Biochemist: A proline set into a helix marks this site on a DUF488 family protein from Gammaproteobacteria. The binder is a 91-residue minibinder.

Target: MSINKVTLQRVYDVEPPYQANTFLVDRLWPRGISKARLEGVVWLKEVAPDNALRQWFHQHLDWPEFVIRYRAQLNNSTAWEPLLAVLKQQPITLLYGSRDEQNNQAVVLRDFLLSKL

Starting binder: SSEYDLLDDAETGEVKSPEARERLERDSRDQMIALLGILARLFVANPAPEALEPLREALRLVKGHLADDDSEPVRRIIRALEAEIRRREGQ

Co-folded model of the target and the binder:
């Protein structure tokens, strides 16, 4: 069943045209990426790790603790609720900028959204 | 203030002034409007009669996230959701 599917793609590895319901989930706009290149993509910075958490992670590089803190941020926020509502109706794609395809915030957000179904 | 405050401002580019803060708030609001517009279009397009509660949930999300926004795009989203809810309630 294609509903409830979350696809993750690195923003630097993809080109237009994008699938419907494609969202950029970085807090900062990705370096070197023009607005035109991401036309049709909706930027949702409020679902991304906040600046304090990003700075904390740059200092500690502790991925398991980052996952805990980011999930706590999501649990204390409502910004993801409309994204979950879309996912219940159609597949979504999350774009992220990190070079680490296994340990990035989009992986955590995907797992969080799936856990709320 | 600490170095991370300055770094955060540089990385976001927006929080150094009241004008920059206002722009950040507008950007976040515009992103939420776009997302809720997608949601509204999906639910309005869903023909299933059982989709009435999802439509009501969508309206609650719009009102909860955009309560203070009376701009034309937000009014259009609310009117579309309300009209479709009324249509299905009358069936």
């Amino acid at each position: 069943m294609s509903i409830n599917k979350v696809t993750l793609q690195r923003v630097y590895d993809v080109e237009p045209p994008y699938q419907a319901n494609t969202f950029l989930v970085d807090r900062l706009w990705p370096r070197g990426i023009s607005k035109a290149r991401l036309e049709g993509v909706v930027w949702l910075k409020e679902v991304a790790p906040d600046n304090a958490l990003r700075q904390w992670f740059h200092q500690h590089l502790d991925w398991p603790e980052f996952v805990i803190r980011y999930r706590a941020q999501l649990n204390n926020s409502t910004a993801w609720e409309p994204l979950l509502a879309v996912l219940k109706q159609q597949p979504i794609t999350l774009l992220y900028g990190s070079r680490d395809e296994q340990n990035n915030q989009a992986v955590v957000l995907r797992d969080f959204l799936l856990s709320k179904l | 203030s600490s170095e991370y405050d300055l770094l955060d401002d540089a990385e976001t580019g927006e929080v150094k002034s009241p004008e920059a803060r206002e722009r950040l708030e507008r950007d976040s609001r515009d992103q939420m409007i776009a997302l809720l517009g997608i949601l509204a279009r999906l639910f309005v397009a869903n023909p299933a009669p059982e989709a009435l509660e999802p439509l009501r949930e969508a309206l609650r999300l719009v009102k909860g996230h955009l309560a203070d926004d009376d701009s034309e795009p937000v009014r259009r989203i609310i009117r579309a959701l309300e009209a479709e809810i009324r249509r299905r309630e009358g069936q």

How do they meet?

Structural biologist: All the structures and outcomes we discuss are computed predictions, and none is an experimental measurement. The binder's second helix lies against that proline, Pro82, and a hydrophobic target patch including Phe23, Leu44, Leu83 and Val86. The binder's third helix also reaches the proline, while an early loop meets target Leu28. We judge each mutant against the incumbent, the best design so far.

Biochemist: What does L35F do?

Structural biologist: It is predicted to be strongly deleterious. Binder Leu35, on the second helix, nestles among target Phe23, Leu44, Pro82 and Leu83. With phenylalanine, no reliable binding arrangement emerges, suggesting that the rigid ring is too bulky for this hollow.

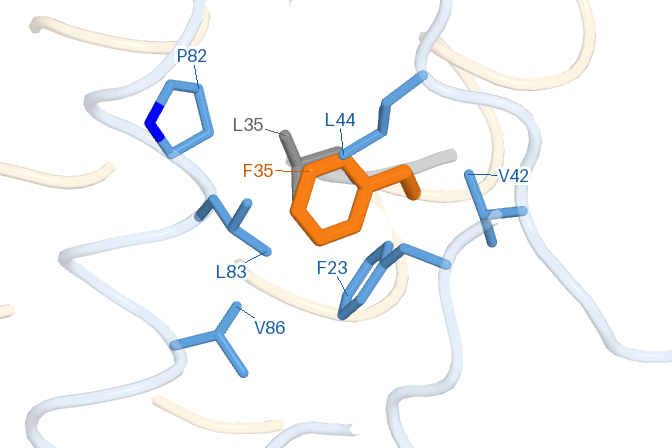
L35F with the old side chain in gray, the new in orange, and target residues including Phe23, Leu44, Pro82 and Leu83 in blue. The close-ups each come from a single predicted structure, whose polar contacts are dashed; only those that persist from model to model count as bonds in the text.

Biochemist: How about E11Q with M32Y?

Structural biologist: The pair is predicted to be severely deleterious. In the incumbent, loop residue Glu11 rests on target Leu28, and Met32 of the second helix grazes target Ala79 and Pro82. The mutant cannot be placed with confidence, and either mutation could be responsible.

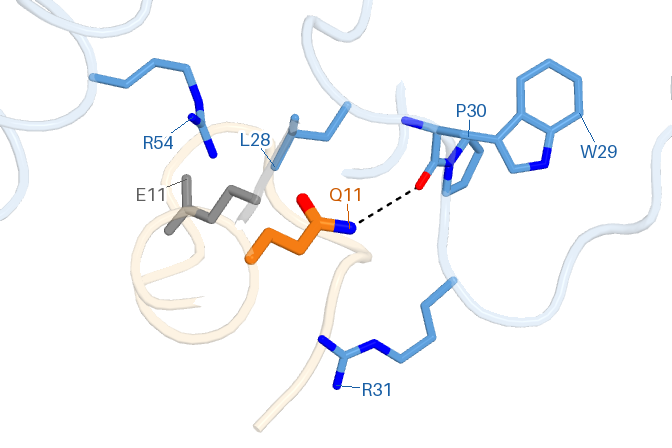
E11Q near target Leu28, Trp29, Arg31 and Arg54.

Biochemist: And L36A?

Structural biologist: A large deleterious effect is predicted. Binder Leu36 lies against target Pro82, and with alanine the complex has no dependable arrangement. A methyl group is probably too short to cover the proline's nonpolar ring.

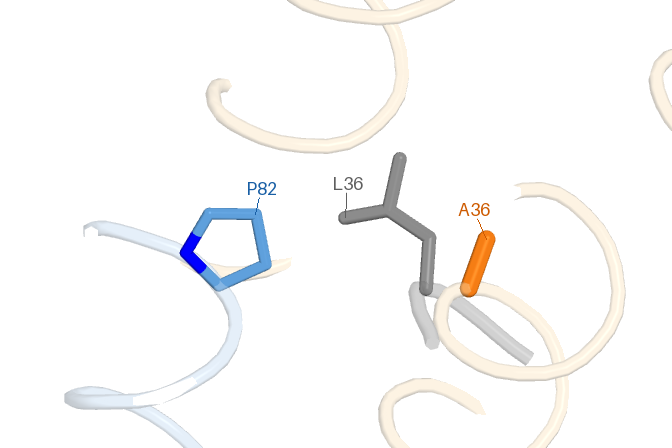
L36A beside target Pro82.

Biochemist: What happens with L42I?

Structural biologist: This is predicted to be strongly beneficial, and the mutant becomes the incumbent. Late in the second helix, binder Leu42 contacts target Val86 and Gln90. Isoleucine meets target Gln89 and Gln90 as the binder shifts. Branching closer to the backbone may suit this end of the target helix, though the contacts alone don't explain so large a gain.

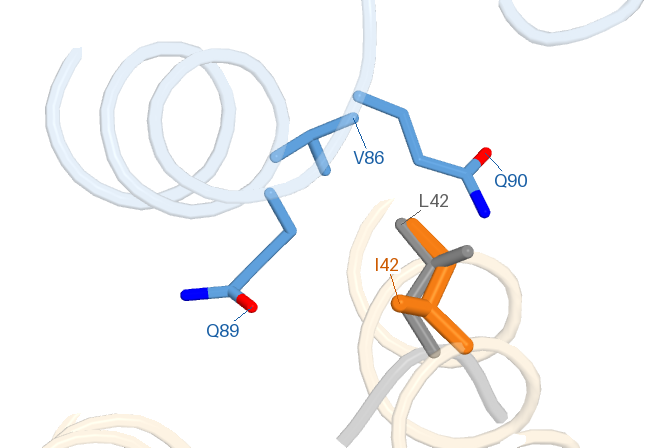
L42I with target Val86, Gln89 and Gln90.

Biochemist: On that background, what about Q31N plus I42Q?

Structural biologist: Together they are predicted to be strongly deleterious. Binder Gln31 lies along target Trp43 and Leu44 and hydrogen-bonds to the backbone of target Lys45. The shorter asparagine loses that packing and bonds to the target's Trp43 backbone instead. Binder Gln42 keeps target Gln90 but loses Gln89, and the shifted binder gives up packing elsewhere too. This mutant cannot separate the two effects.

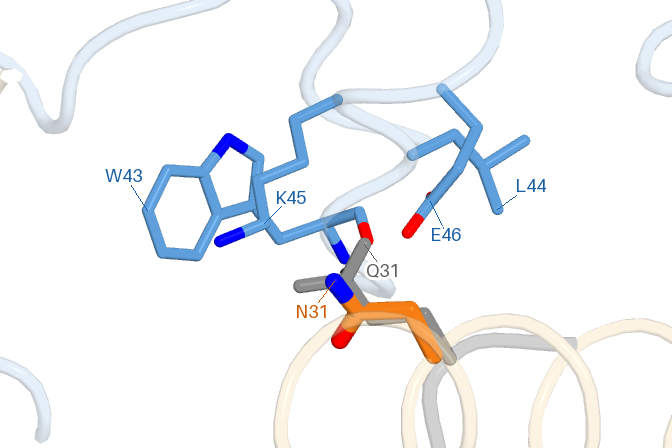
Q31N alongside target Trp43, Leu44, Lys45 and Glu46.

Biochemist: How does L24V fare?

Structural biologist: The prediction is neutral, so the incumbent stays. Either side chain at this second-helix position only brushes target Lys45, so shortening it probably sacrifices little.

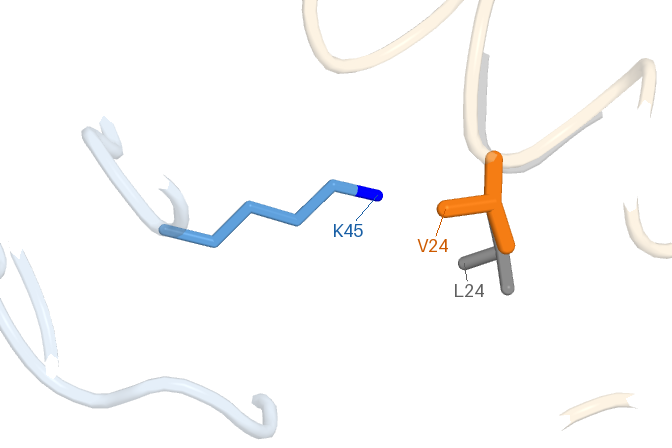
L24V near target Lys45.

Biochemist: And R23A with H65L?

Structural biologist: That mutant is predicted to be highly deleterious. Binder position 23 has no lasting target contact either way. His65, on the binder's third helix, touches target Thr78 and Pro82 and hydrogen-bonds to the threonine's backbone. Leucine retains only the proline contact, and the binder shifts. The lost bond is a plausible cause, although R23A may contribute.

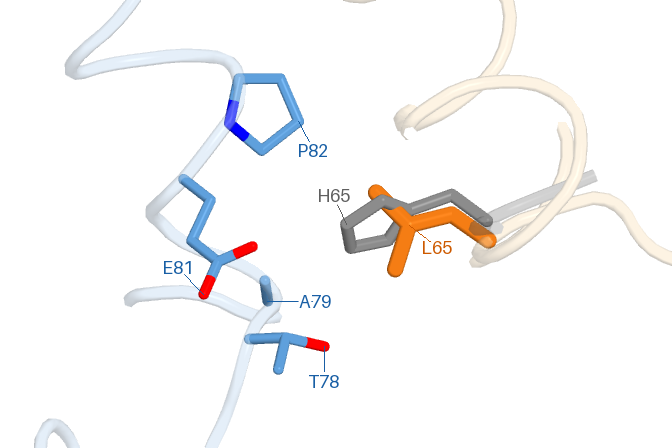
H65L with target Thr78, Ala79, Glu81 and Pro82.

Biochemist: What if D9Y accompanies L35F?

Structural biologist: The predicted effect is strongly deleterious. The incumbent's loop residue Asp9 scarcely reaches target Arg54, while its Leu35 fills the hydrophobic hollow. The mutant has no trustworthy placement, just as with L35F alone, which makes phenylalanine the likelier culprit.

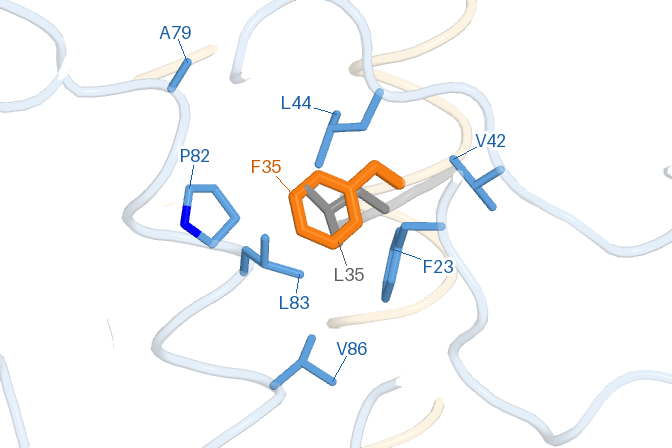
L35F among target Phe23, Leu44, Ala79, Pro82 and Leu83.

Biochemist: What about A10V with L35K?

Structural biologist: It is predicted to be severely deleterious. Binder Lys35 abandons target Phe23, Leu44 and Leu83, lying against target Thr78, Glu81 and Pro82 in a different binding arrangement. It forms a salt bridge with that glutamate, but burying charge is costly, and the ion pair probably cannot replace leucine's packing. In the binder loop, Val10 loses alanine's faint contacts.

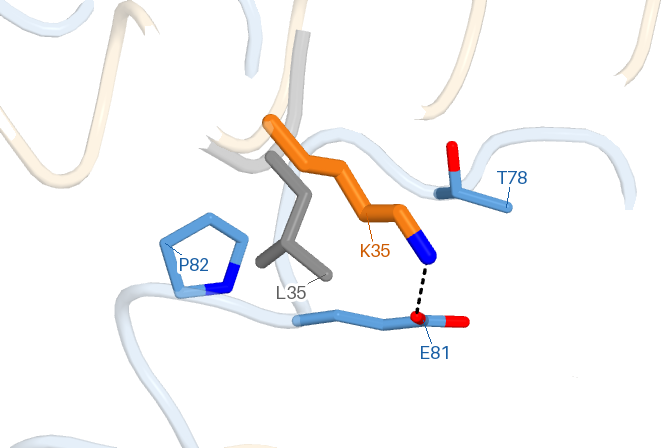
L35K with target Thr78, Glu81 and Pro82, the old binder superimposed on the new pose.

Biochemist: And A10Y alone?

Structural biologist: It comes out neutral in the prediction and is not kept. Binder Ala10 skims target Leu28, Arg54, Gln55 and His58, whereas tyrosine finds no steady partner. The binder shifts, and its Ser28 gains a hydrogen bond to target Lys45 without a net advantage.

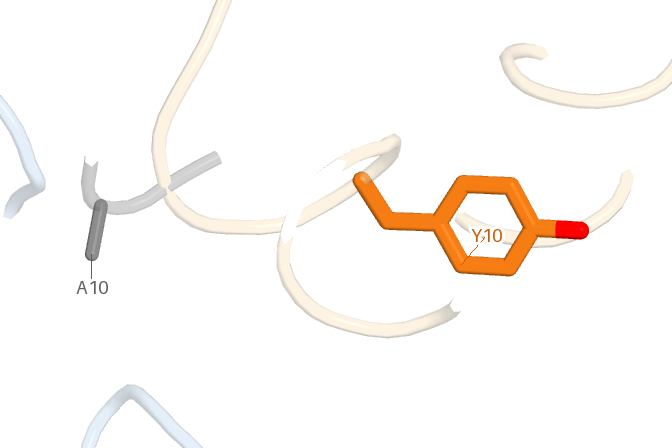
A10Y, with the old binder overlaid on the new pose and no target residue near enough to draw.

Biochemist: What does I38E do?

Structural biologist: It is predicted to be strongly deleterious. On the incumbent's second helix, Ile38 sits against target Phe23 and Val86. Glutamate leaves no convincing complex, presumably because those nonpolar neighbours cannot compensate a carboxylate for losing its water.

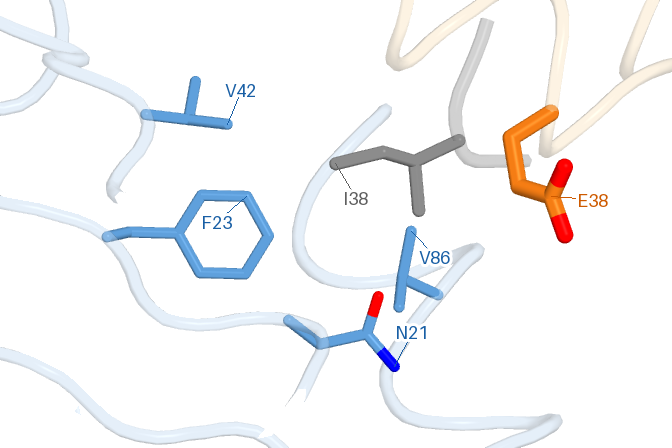
I38E near target Asn21, Phe23, Val42 and Val86.

Biochemist: How about A10E and G13S?

Structural biologist: The pair is predicted to be neutral, leaving the incumbent in place. Binder Ala10 and Gly13 make only glancing contacts, the latter with target Asn51, and neither replacement holds on to the target. Binder Tyr4 and Leu6 pick up target Arg99 and Phe66, respectively, to no evident benefit.

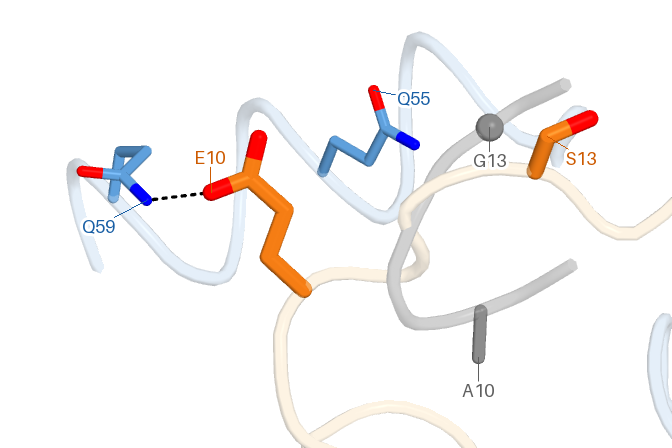
A10E and G13S with target Gln55 and Gln59, the old binder overlaid on the new pose.

Biochemist: And I42Q by itself?

Structural biologist: Strongly deleterious, according to the prediction. Binder Gln42 keeps target Gln90 and gains a hydrogen bond to target Asn21, but loses target Gln89 as the binder moves. Despite its polar neighbours, this position seems to need isoleucine's compact hydrocarbon shape. This mutation could also account for the earlier result with Q31N.

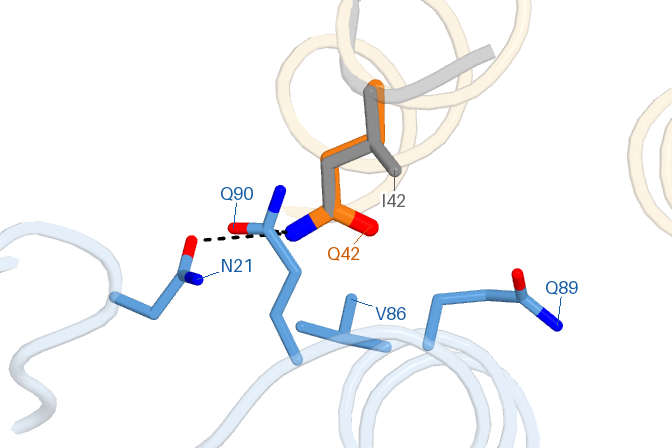
I42Q with target Asn21, Val86, Gln89 and Gln90.

Biochemist: What about L36M with F43Q?

Structural biologist: A neutral result is predicted, and neither is carried forward. Binder Met36 still covers target Pro82, and binder Gln43 still meets target Gln89. The binder's Ile42 adds target Val86, and its Asn46 hydrogen-bonds to target Gln89. Methionine apparently supplies the reach that alanine lacks, and the aromatic ring looks dispensable here.

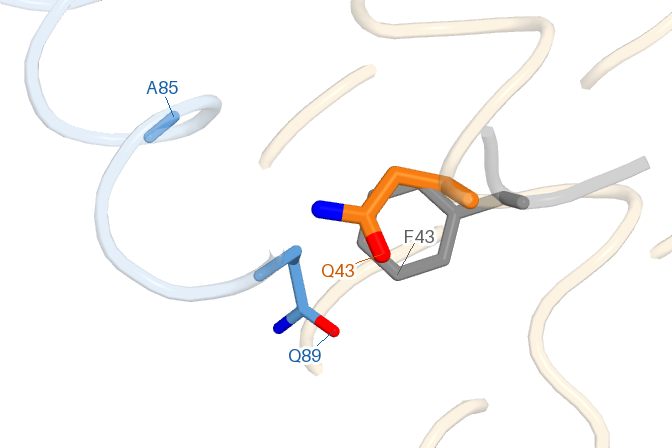
F43Q beside target Ala85 and Gln89.

Biochemist: And D9H with L39I?

Structural biologist: This combination is predicted to be highly deleterious. Binder His9 gains target Leu28 and Arg31, while binder position 39 keeps target Val86 but trades Ala85 for Pro82. Along the same helix, binder Ala34, Ile38 and Ile42 lose target Val42, Val86 and Gln89, respectively. Altered branching may disturb the helix's seating, but neither mutation is isolated.

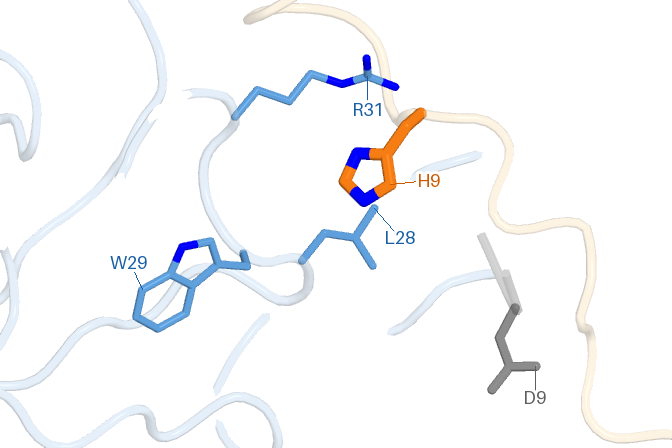
D9H with target Leu28, Trp29 and Arg31, the old binder superimposed on the new pose.

Biochemist: What does L24Q do?

Structural biologist: It is predicted to be neutral, so leucine stays. Glutamine lightly touches target Arg27 as well as Lys45. Like the valine result, this suggests a tolerant position at the rim.

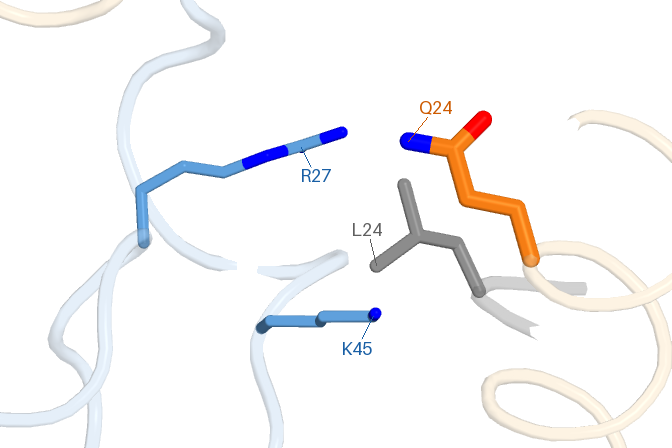
L24Q near target Arg27 and Lys45.

Biochemist: How about I38L with I42Y?

Structural biologist: The prediction is severely deleterious. Between them, the incumbent's isoleucines cover target Phe23, Val86, Gln89 and Gln90, whereas the mutant cannot be positioned reliably. Changed branching, tyrosine's bulk or both may spoil the fit.

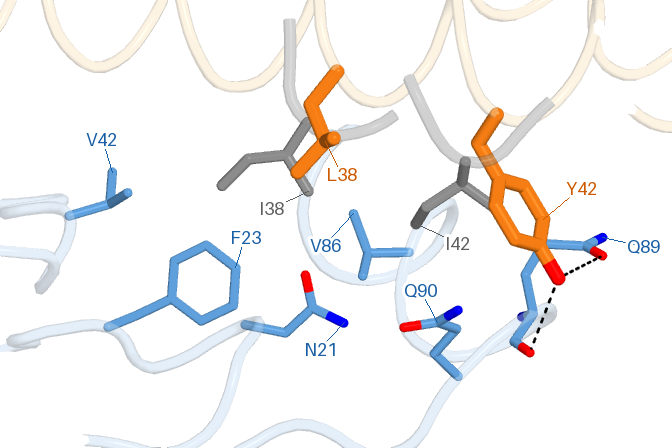
I42Y and I38L among target Phe23, Val86, Gln89 and Gln90.

Biochemist: And M32F?

Structural biologist: It is predicted to be strongly deleterious. The incumbent's Met32 rests on target Pro82, and phenylalanine adds target Ala79. However, the binder shifts: its Ser28 loses packing against target Glu46, and its Gln31 leaves target Leu44 and switches its backbone partner from target Lys45 to Trp43. Despite added packing farther along the helix, the ring seems to lever the binder out of position.

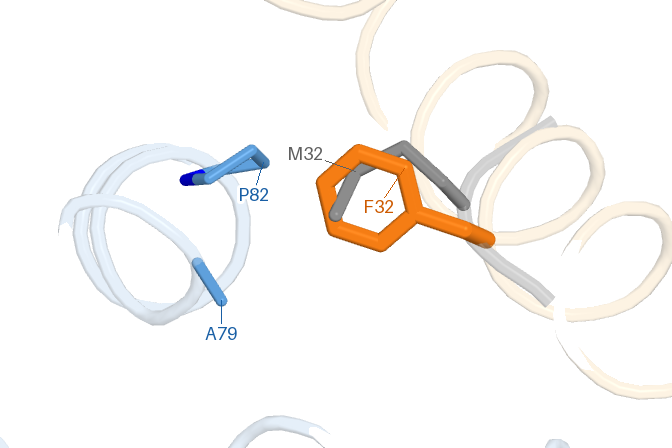
M32F beside target Ala79 and Pro82.

Biochemist: What about D8Y with F43L?

Structural biologist: This mutant is predicted to be beneficial and becomes the incumbent. In the binder loop, Asp8's salt bridge with target Arg31 gives way to tyrosine packing against target Asn51, while binder Leu43 keeps target Gln89. As the binder shifts, its Tyr4 settles against target Asn51 and hydrogen-bonds to it and to target Gln55, although binder Ile38 loses target Val86. The tyrosine contacts may explain the gain, but neither mutation can take sole credit.

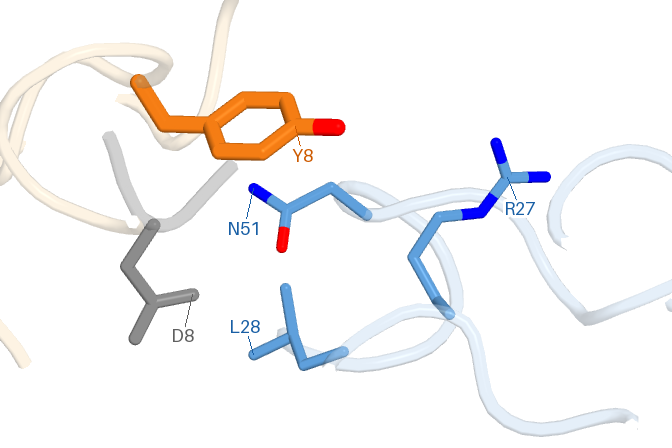
D8Y with target Arg27, Leu28 and Asn51, the old binder overlaid on the new pose.

Biochemist: Which design is best overall?

Structural biologist: That incumbent, carrying D8Y, L42I and F43L. It is predicted to be far better than the start, with a confidently modelled interface.

Final binder: SSEYDLLYDAETGEVKSPEARERLERDSRDQMIALLGILARILVANPAPEALEPLREALRLVKGHLADDDSEPVRRIIRALEAEIRRREGQ

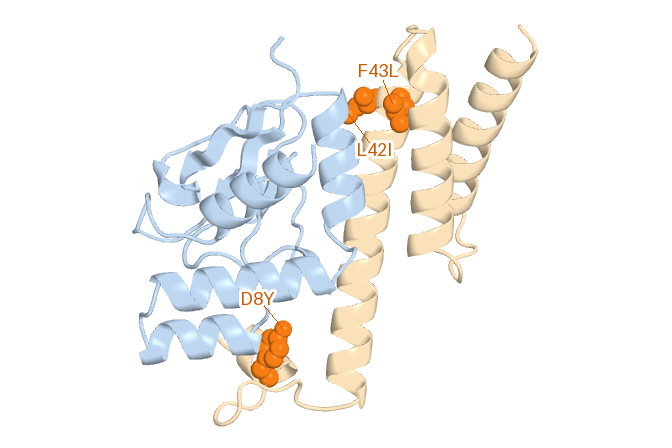
The final complex, with the target pale blue, the binder pale orange and side chains that differ from the start as orange spheres.

Biochemist: So what does this target want from a binder?

Structural biologist: The predictions favor a helix bearing closely fitted aliphatic side chains. Binder Leu35 fills the central hollow, with its neighbours Ile38 on target Phe23 and Leu39 on target Ala85 and Val86. At binder position 42, isoleucine is preferred to leucine or glutamine. Target Pro82 appears to suit flexible methionine at binder position 32 and a long nonpolar side chain at 36.

Around that core, the favored design has polar anchors: binder Gln31 at the target's Lys45 backbone, binder His65 now bonding to target Glu81, and the binder's Tyr4 and Tyr8 at target Asn51, though no mutant isolates their contributions. Binder positions 10, 24 and 43 look more permissive. The predictions argue against aromatic rings at binder positions 32 and 35, charge at 35 and 38, and trimming 36 to alanine. An added hydrogen bond or salt bridge is not expected to make up for disturbed core packing.